# Nanobody variants against peptide chain release factor 1

The target was peptide chain release factor 1 from Gammaproteobacteria.

Target sequence: MKPSIVAKLEALHERHEEVQALLGDAQTIADQERFRALSREYAQLSDVSRCFTDWQQVQEDIETAQMMLDDPEMREMAQDELREAKEKKRATGTAITGSVATKRS

Starting nanobody binder, numbered sequentially along the chain: EVQLVESGGGVVQPGRSLRLSCAASGFTSPFPVTHWVRQAPGKGLEWIGNILDNGIINYNPSLKSLVTISRDDSTNTLYLQMNSLRAEDTAIYYCARVVNDGGGGASDYWGKGTLVTVSS

Modelled complex:
């Protein structure tokens, strides 16, 4: 995934944590319009944050499978796992890119 | 098809306790945030509390000592425990979920509400 997209995903993850804190803030709760807007933002950011976490996990799985390629006894299993993980990485990256490209008002 | 159903309302005597349930069906993923809200006759909506997808629970500070929110993930049911009920707690109680609708926005789903009447 391009570094510029990863940087944007990190910023959205930070915003997700900020919105989570605001949803527990007494002054925010008193303003129903702002509270509803933050609730909606939290829901949108939760999906993106979950997809990004899944993508990071797949990246770690690929690294693990690549290390197993160096073991002759494990090579066939590692090749199968690597193929599956790369397919999952592509699918997850596509889902994240679609979510990040979604217009925000 | 997404559905939220509140239950457990009815007529109760002052000083008694009551537990409301919010059952959810048709959701395909974890819900990011769920709220309990009430509306007393002739009044606006009053937020009671919420529970987030990571299990954090937040309460309206004015109600925090009177209510407890809990969740049963195995049945996808949210609970609101209310203690020491008074006539001013008479209201329609709603649960509302906010989910990402996948189109760049988010959707609010509300139940039909359950009426609690505290008779004096």
């Amino acid at each position: 995934m391009k570094p510029s997209i990863v940087a944007k995903l990190e910023a959205l993850h930070e915003r997700h944590e900020e919105v989570q804190a605001l949803l527990g803030d007494a002054q925010t709760i008193a303003d129903q319009e702002r509270f509803r807007a933050l609730s909606r933002e939290y829901a949108q950011l939760s999906d993106v944050s979950r997809c990004f976490t899944d993508w990071q996990q797949v990246q770690e799985d690929i690294e693990t499978a690549q290390m197993m390629l160096d073991d002759p006894e494990m090579r066939e299993m590692a090749q199968d796992e690597l193929r599956e993980a790369k397919e999952k990485k592509r699918a997850t990256g596509t889902a994240i890119t679609g979510s990040v490209a979604t217009k925000r008002s | 098809e997404v559905q939220l159903v509140e239950s457990g309302g009815g007529v109760v005597q002052p000083g008694r306790s009551l537990r409301l349930s919010c059952a959810a069906s048709g959701f395909t993923s974890p819900f990011p945030v769920t709220h309990w809200v009430r509306q007393a006759p002739g009044k606006g909506l009053e937020w009671i509390g919420n529970i987030l997808d990571n299990g954090i629970i937040n309460y309206n500070p004015s109600l925090k000592s009177l209510v407890t929110i809990s969740r049963d993930d195995s049945t996808n049911t949210l609970y609101l425990q209310m203690n020491s009920l008074r006539a001013e707690d008479t209201a329609i109680y709603y649960c509302a979920r906010v989910v990402n609708d996948g189109g760049g926005g988010a959707s609010d789903y509300w139940g039909k509400g359950t009426l609690v009447t505290v008779s004096s």

All structures and binding outcomes described here were computed, not measured.

1. The complex with the binder bearing p.Asn58Leu was predicted to be about as tight as that with the starting design. In CDR2, Asn58 had rested against target Gly24, and the nonpolar leucine reached target Leu23 as well. Other contacts shifted, with binder Ile56 slipping off target Gln20, so gains and losses may have cancelled. The starting design remained the current lead.

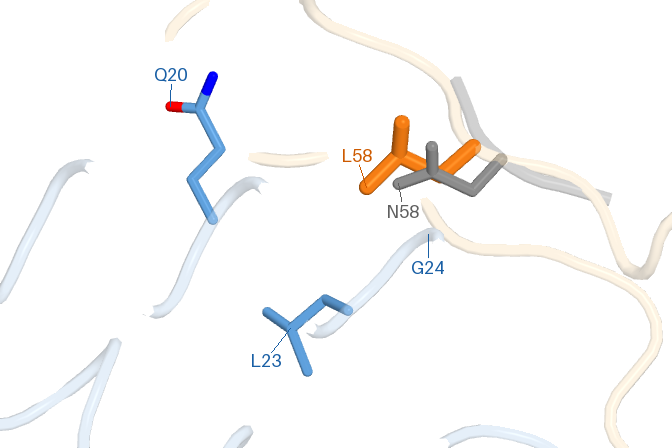
The p.Asn58Leu site with target Gln20, Leu23 and Gly24, showing the old side chain in gray, the new one in orange and target residues in blue. These views use one predicted model apiece and draw its polar contacts as dashes; the text counts only contacts that most of the models share.

2. The binder bearing p.Val33Thr and p.Ile56Val was predicted to engage the target less tightly than the current lead. Val33 in CDR1 had packed against target Tyr42, and Ile56 in CDR2 against target Gln20. The variant could not be placed reliably. Added polarity beside the aromatic ring or a shorter reach at position 56 might have been responsible.

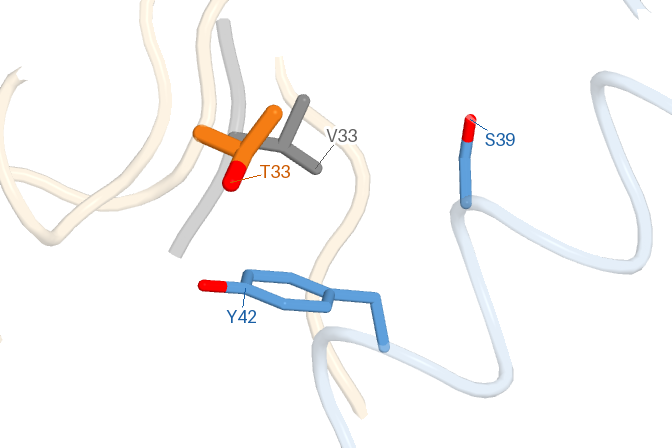
The p.Val33Thr site with target Ser39 and Tyr42, the variant laid onto the earlier design's pose.

3. With p.Gly104Ala and p.Asp108Glu installed in CDR3, the nanobody was expected to be a superior binder. Asp108 had formed a salt bridge with target Arg40, whereas glutamate, longer by a methylene group, bridged both target Arg36 and Arg40. Position 104 gave up a backbone hydrogen bond to target Gln44 and only grazed target Arg104 and Ser105. Broader charge pairing seemed the likelier benefit, although neither mutation was tested alone. Both were carried forward.

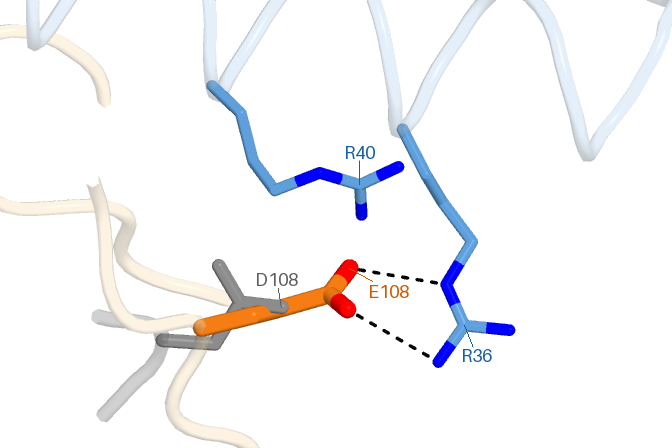
The p.Asp108Glu site with target Arg36 and Arg40.

4. Versus the current lead, the variant with p.Leu52Ala and p.Glu108Arg was predicted to bind far worse. Leu52 in CDR2 had lain against target Gln20 and Tyr42, while Glu108 had paired with target Arg36 and Arg40. No dependable model of the complex emerged. Alanine plausibly left a gap, and arginine would have brought a positive charge to an already positive patch.

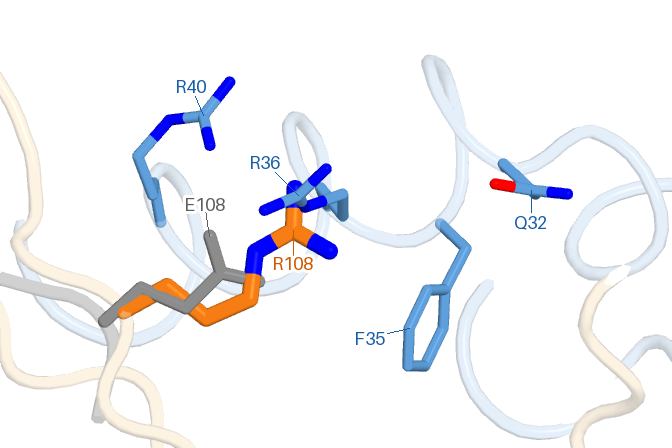
The p.Glu108Arg site with target Gln32, Phe35, Arg36 and Arg40, the variant laid onto the earlier design's pose.

5. The complex with the binder bearing p.Leu52Met and p.Ala106His was computed to be looser than with the current lead. Ala106 in CDR3 had sat against target Arg40, where an imidazole ring may have been too bulky. Flexible methionine may also have fitted target Gln20 and Tyr42 less well than leucine. The variant's placement was too uncertain to check either idea.

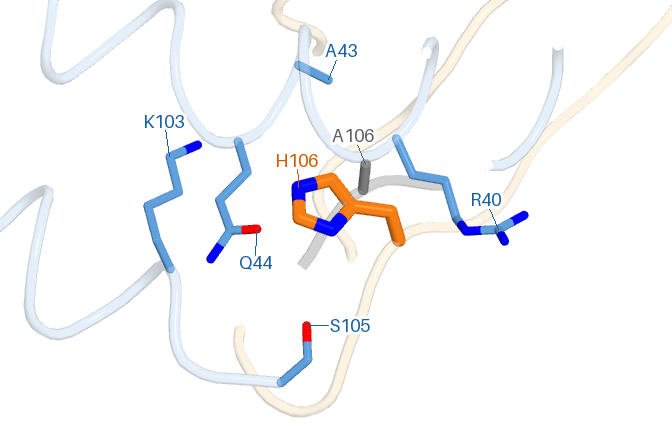
The p.Ala106His site with target Arg40, Ala43, Gln44, Lys103 and Ser105.

6. The binder bearing p.Val99Thr and p.Ala104Gly was predicted to engage the target about as tightly as the current lead, which was retained. Valine and threonine alike only brushed target Ala43, and position 104 exchanged slight contact with target Arg104 and Ser105 for slight contact with target Gln44. Both CDR3 positions appeared peripheral. That glycine could return without evident cost pointed to Glu108 as the source of the gain in variant 3.

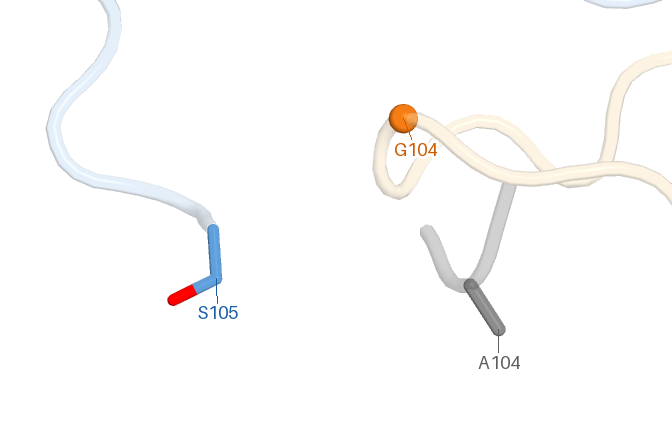
The p.Ala104Gly site with target Ser105, the old binder laid onto the new pose.

7. With p.Pro32Ser installed in CDR1, the nanobody was expected to be a superior binder. Proline had packed against target Tyr42, Ala43 and Ser46, while serine merely skimmed the first two. However, binder Phe31 now settled against target Ser46 and Asp47, suggesting that removing the rigid proline let the loop reseat. Binder Asn100 traded its hydrogen bond to target Asp47 for one to the backbone of target Ala43, and binder Glu108 lost its bridge to target Arg40. This variant became the current lead.

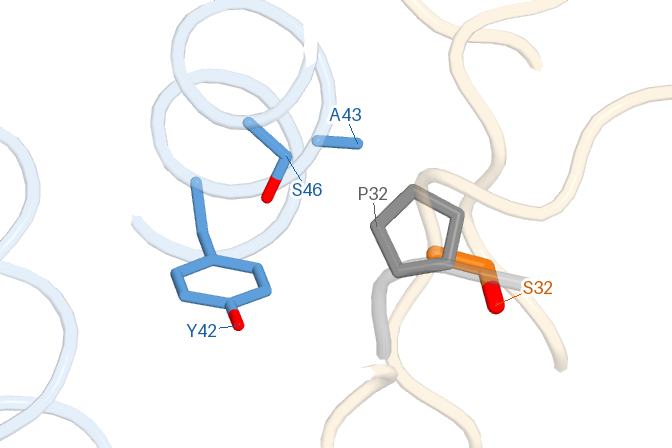
The p.Pro32Ser site with target Tyr42, Ala43 and Ser46.

8. Versus the current lead, the variant with p.Phe31Leu and p.Asn54Tyr was modelled as binding worse. Leu31 kept contact with target Ser46 but exchanged target Asp47 for Arg50. In CDR2, Asn54 had hydrogen-bonded to target Gln20, whereas the bulky tyrosine made only glancing contact with target Arg50. Binder Asp53 also rearranged its hydrogen bonds. Losing either the flat ring at 31 or the small amide at 54 could have explained the decline.

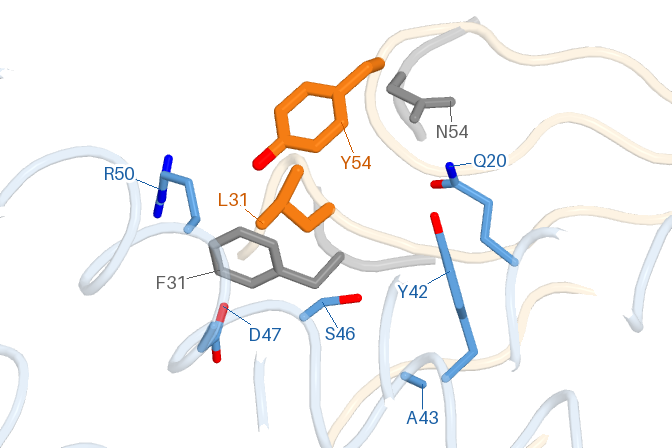
The p.Phe31Leu and p.Asn54Tyr sites with target Gln20, Tyr42, Ala43, Ser46, Asp47 and Arg50.

9. The complex with the binder bearing p.Phe31Lys and p.Glu108Gln was predicted to be far looser than with the current lead. The mutations removed the ring that had covered target Ser46 and Asp47 and the charge that had paired with target Arg36. Glutamine resembles glutamate in shape but cannot form a salt bridge. Either loss may have mattered, and the new contacts could not be established.

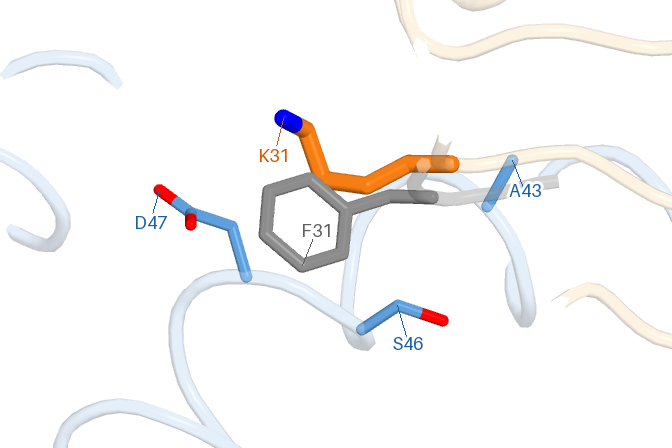
The p.Phe31Lys site with target Ala43, Ser46 and Asp47.

10. The binder bearing p.Leu52Tyr and p.Ala104Ser was computed to engage the target about as tightly as the current lead. Tyr52 preserved leucine's packing against target Gln20 and Tyr42, reached target Leu23 and hydrogen-bonded to the backbone of target Gln20. Where Ala104 had hardly touched the target, Ser104 made a backbone hydrogen bond to target Gln44. Losses elsewhere, including the bond from binder Asn50 to the backbone of target Leu23, may have offset these gains. Neither mutation was kept.

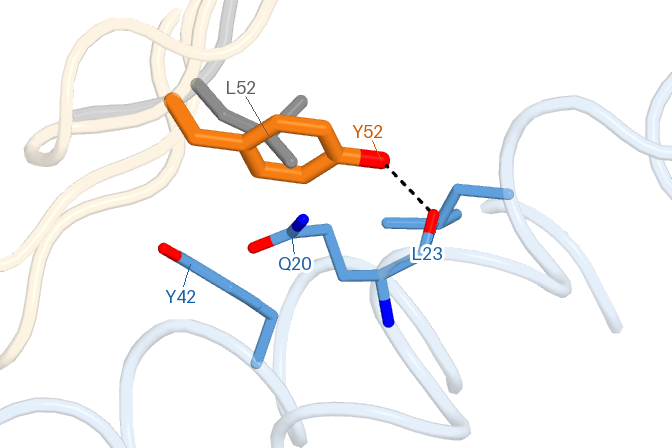
The p.Leu52Tyr site with target Gln20, Leu23 and Tyr42.

11. With p.Val99Ala and p.Glu108Arg installed, the nanobody was expected to be a far inferior binder. Val99 had only grazed target Ala43, whereas Glu108 had formed a salt bridge with target Arg36. No trustworthy pose was found. As in variant 4, repulsion between arginines was a plausible cause, though an effect of alanine on the loop could not be excluded.

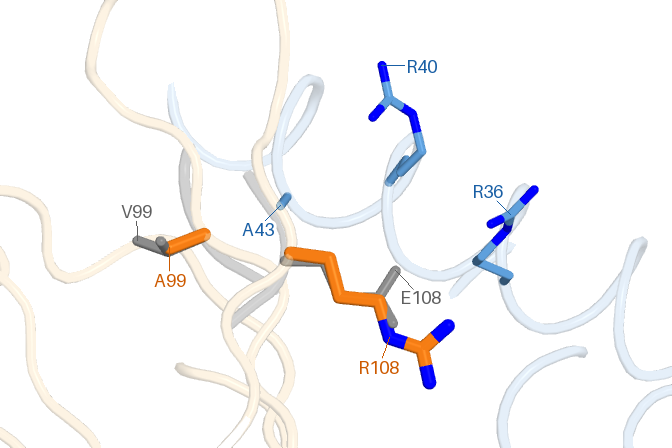
The p.Glu108Arg and p.Val99Ala sites with target Arg36, Arg40 and Ala43.

12. Versus the current lead, the variant with p.Phe31Tyr and p.Asn58Leu was predicted to bind better. Tyr31 lay against target Ser46 and Asp47 as phenylalanine had, its hydroxyl perhaps suiting these polar surroundings. Leu58 spread over target Gln20, Leu23 and Gly24, of which asparagine had earlier packed against only the last. Leucine alone had made little difference in variant 1, so the gain may have come from tyrosine, from the pair, or from the altered background. Both mutations were carried forward.

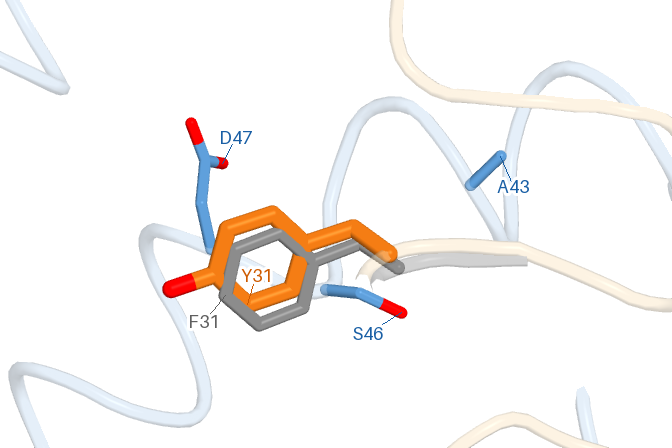
The p.Phe31Tyr site with target Ala43, Ser46 and Asp47.

13. The complex with the binder bearing p.Tyr31Arg and p.Ala106Lys was computed to be far looser than with the current lead. Arginine replaced the ring lying on target Ser46 and Asp47, and lysine put a long, positive side chain where alanine had touched target Arg40. Lost packing, crowding and repulsion were all possible, but no reliable structure was available to distinguish them.

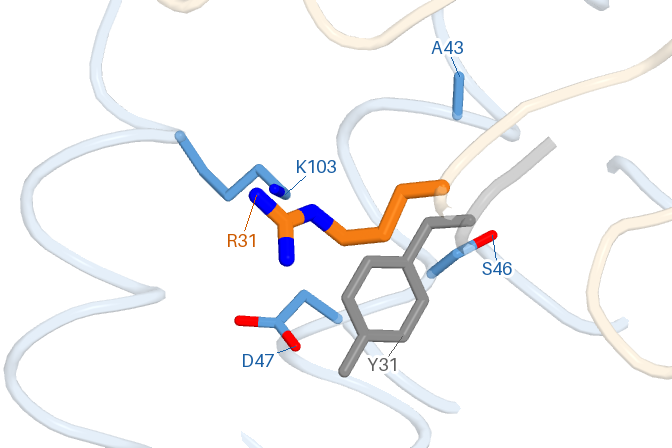
The p.Tyr31Arg site with target Ala43, Ser46, Asp47 and Lys103.

14. The binder bearing p.Tyr31Phe and p.Asn54Gly was predicted to engage the target less tightly than the current lead. Phe31 still covered target Ser46 and Asp47 and added target Arg50. Gly54 lost asparagine's hydrogen bond to target Gln20 and made no lasting contact. Hydrogen bonds from binder Asp53 to target Tyr42 and from binder Asn100 to the target backbone also disappeared. The thinner polar network offered an explanation, without singling out either mutation.

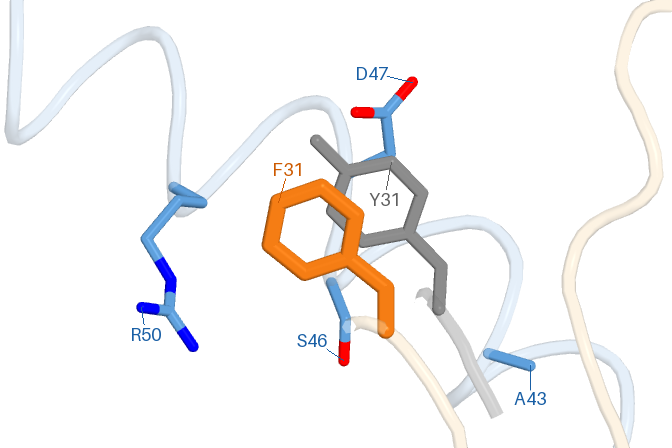
The p.Tyr31Phe site with target Ala43, Ser46, Asp47 and Arg50.

15. With p.Tyr31His and p.His35Ile installed in CDR1, the nanobody was expected to be a far inferior binder. His31 hydrogen-bonded to target Arg50 but gave up tyrosine's packing on target Ser46 and Asp47. Ile35 still touched target Phe35 but had no polar group to keep the hydrogen bond to target Ser39. These losses apparently outweighed a restored salt bridge between binder Glu108 and target Arg40.

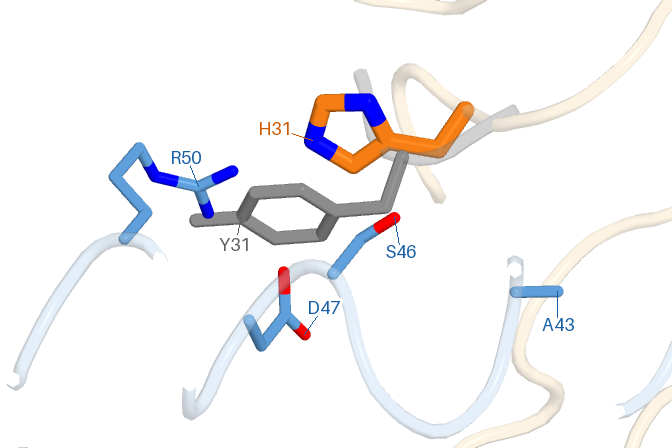
The p.Tyr31His site with target Ala43, Ser46, Asp47 and Arg50.

16. Versus the current lead, the p.Ile56Met variant was predicted to bind about equally well. Isoleucine had scarcely reached target Gln20, and the longer methionine packed against it. Extra nonpolar contact with this polar residue seemed to be worth little, and the mutation was not kept.

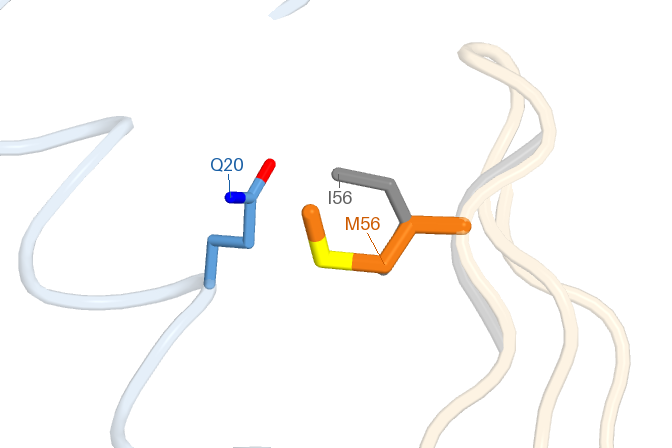
The p.Ile56Met site with target Gln20.

17. The complex with the binder bearing p.Asp53Glu was modelled as looser than with the current lead. Asp53 in CDR2 had hydrogen-bonded to target Tyr42 and Ser46. Glutamate still packed against the tyrosine but made neither bond. Because the charge was unchanged, the extra methylene group had probably carried the carboxylate out of line with the two hydroxyls.

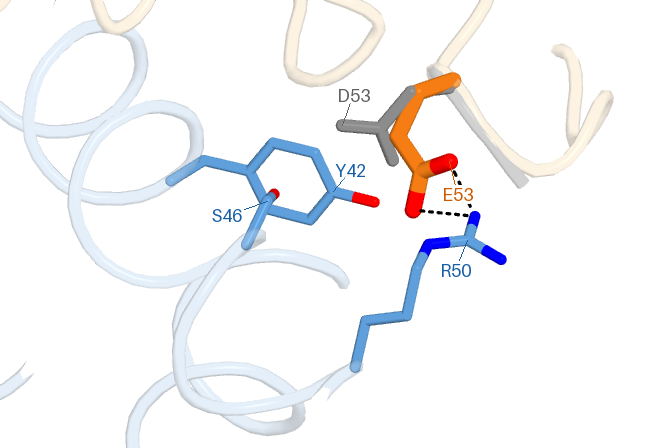
The p.Asp53Glu site with target Tyr42, Ser46 and Arg50.

18. The binder bearing p.Leu58Asp was predicted to engage the target far less tightly than the current lead. Leucine had covered target Gln20, Leu23 and Gly24, whereas aspartate touched only the glycine, and binder Asn50 lost its hydrogen bond to the backbone of target Leu23. Since the similarly sized but neutral asparagine had been tolerated here, the penalty probably owed much to placing a charge against a largely nonpolar patch.

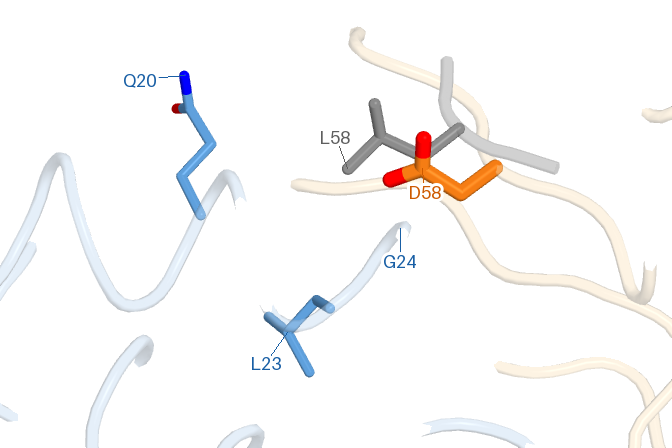
The p.Leu58Asp site with target Gln20, Leu23 and Gly24.

The best design overall was variant 12, which carried p.Phe31Tyr, p.Pro32Ser, p.Asn58Leu, p.Gly104Ala and p.Asp108Glu. It was predicted to bind far better than the starting design, and its interface was modelled with moderate confidence.

Final binder sequence: EVQLVESGGGVVQPGRSLRLSCAASGFTSPYSVTHWVRQAPGKGLEWIGNILDNGIILYNPSLKSLVTISRDDSTNTLYLQMNSLRAEDTAIYYCARVVNDGGAGASEYWGKGTLVTVSS

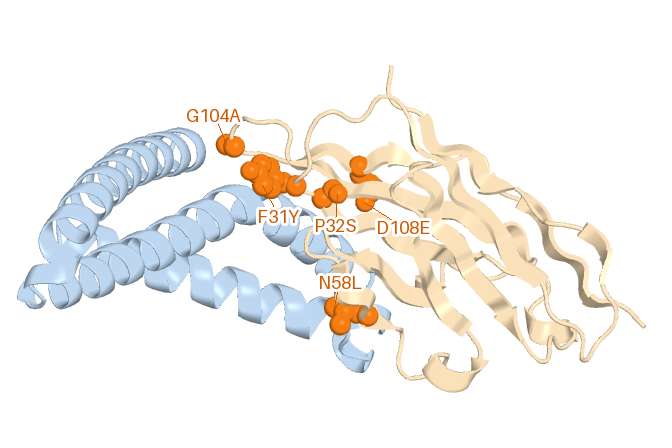
The whole final complex, with the target in pale blue, the binder in pale orange and the side chains that differ from the start as orange spheres.

On this helical target surface, the predictions favored a large aromatic residue at binder position 31, lying against target Ser46 and Asp47, with serine in place of proline next to it. They favored the short Asp53 for hydrogen bonds to target Tyr42 and Ser46, and an uncharged residue at 58, leucine in the best design, over target Leu23 and Gly24. At binder position 108 they pointed to an acid, probably best as glutamate, facing target Arg36 and Arg40.

Less directly, because the mutations came in pairs, the predictions favored keeping binder Val33 against target Tyr42, binder His35 and Asn54 for their respective bonds to target Ser39 and Gln20, and the small binder Ala106 beside target Arg40. Binder position 52 accepted leucine or tyrosine, and positions 56, 99 and 104 tolerated some conservative changes.

The clearest things to avoid were a longer acid at binder position 53 and a negative charge at 58. Every variant that neutralized or reversed the charge at 108, or put lysine or arginine at 31 or 106, was also predicted to bind far worse, although none of those mutations was tested alone.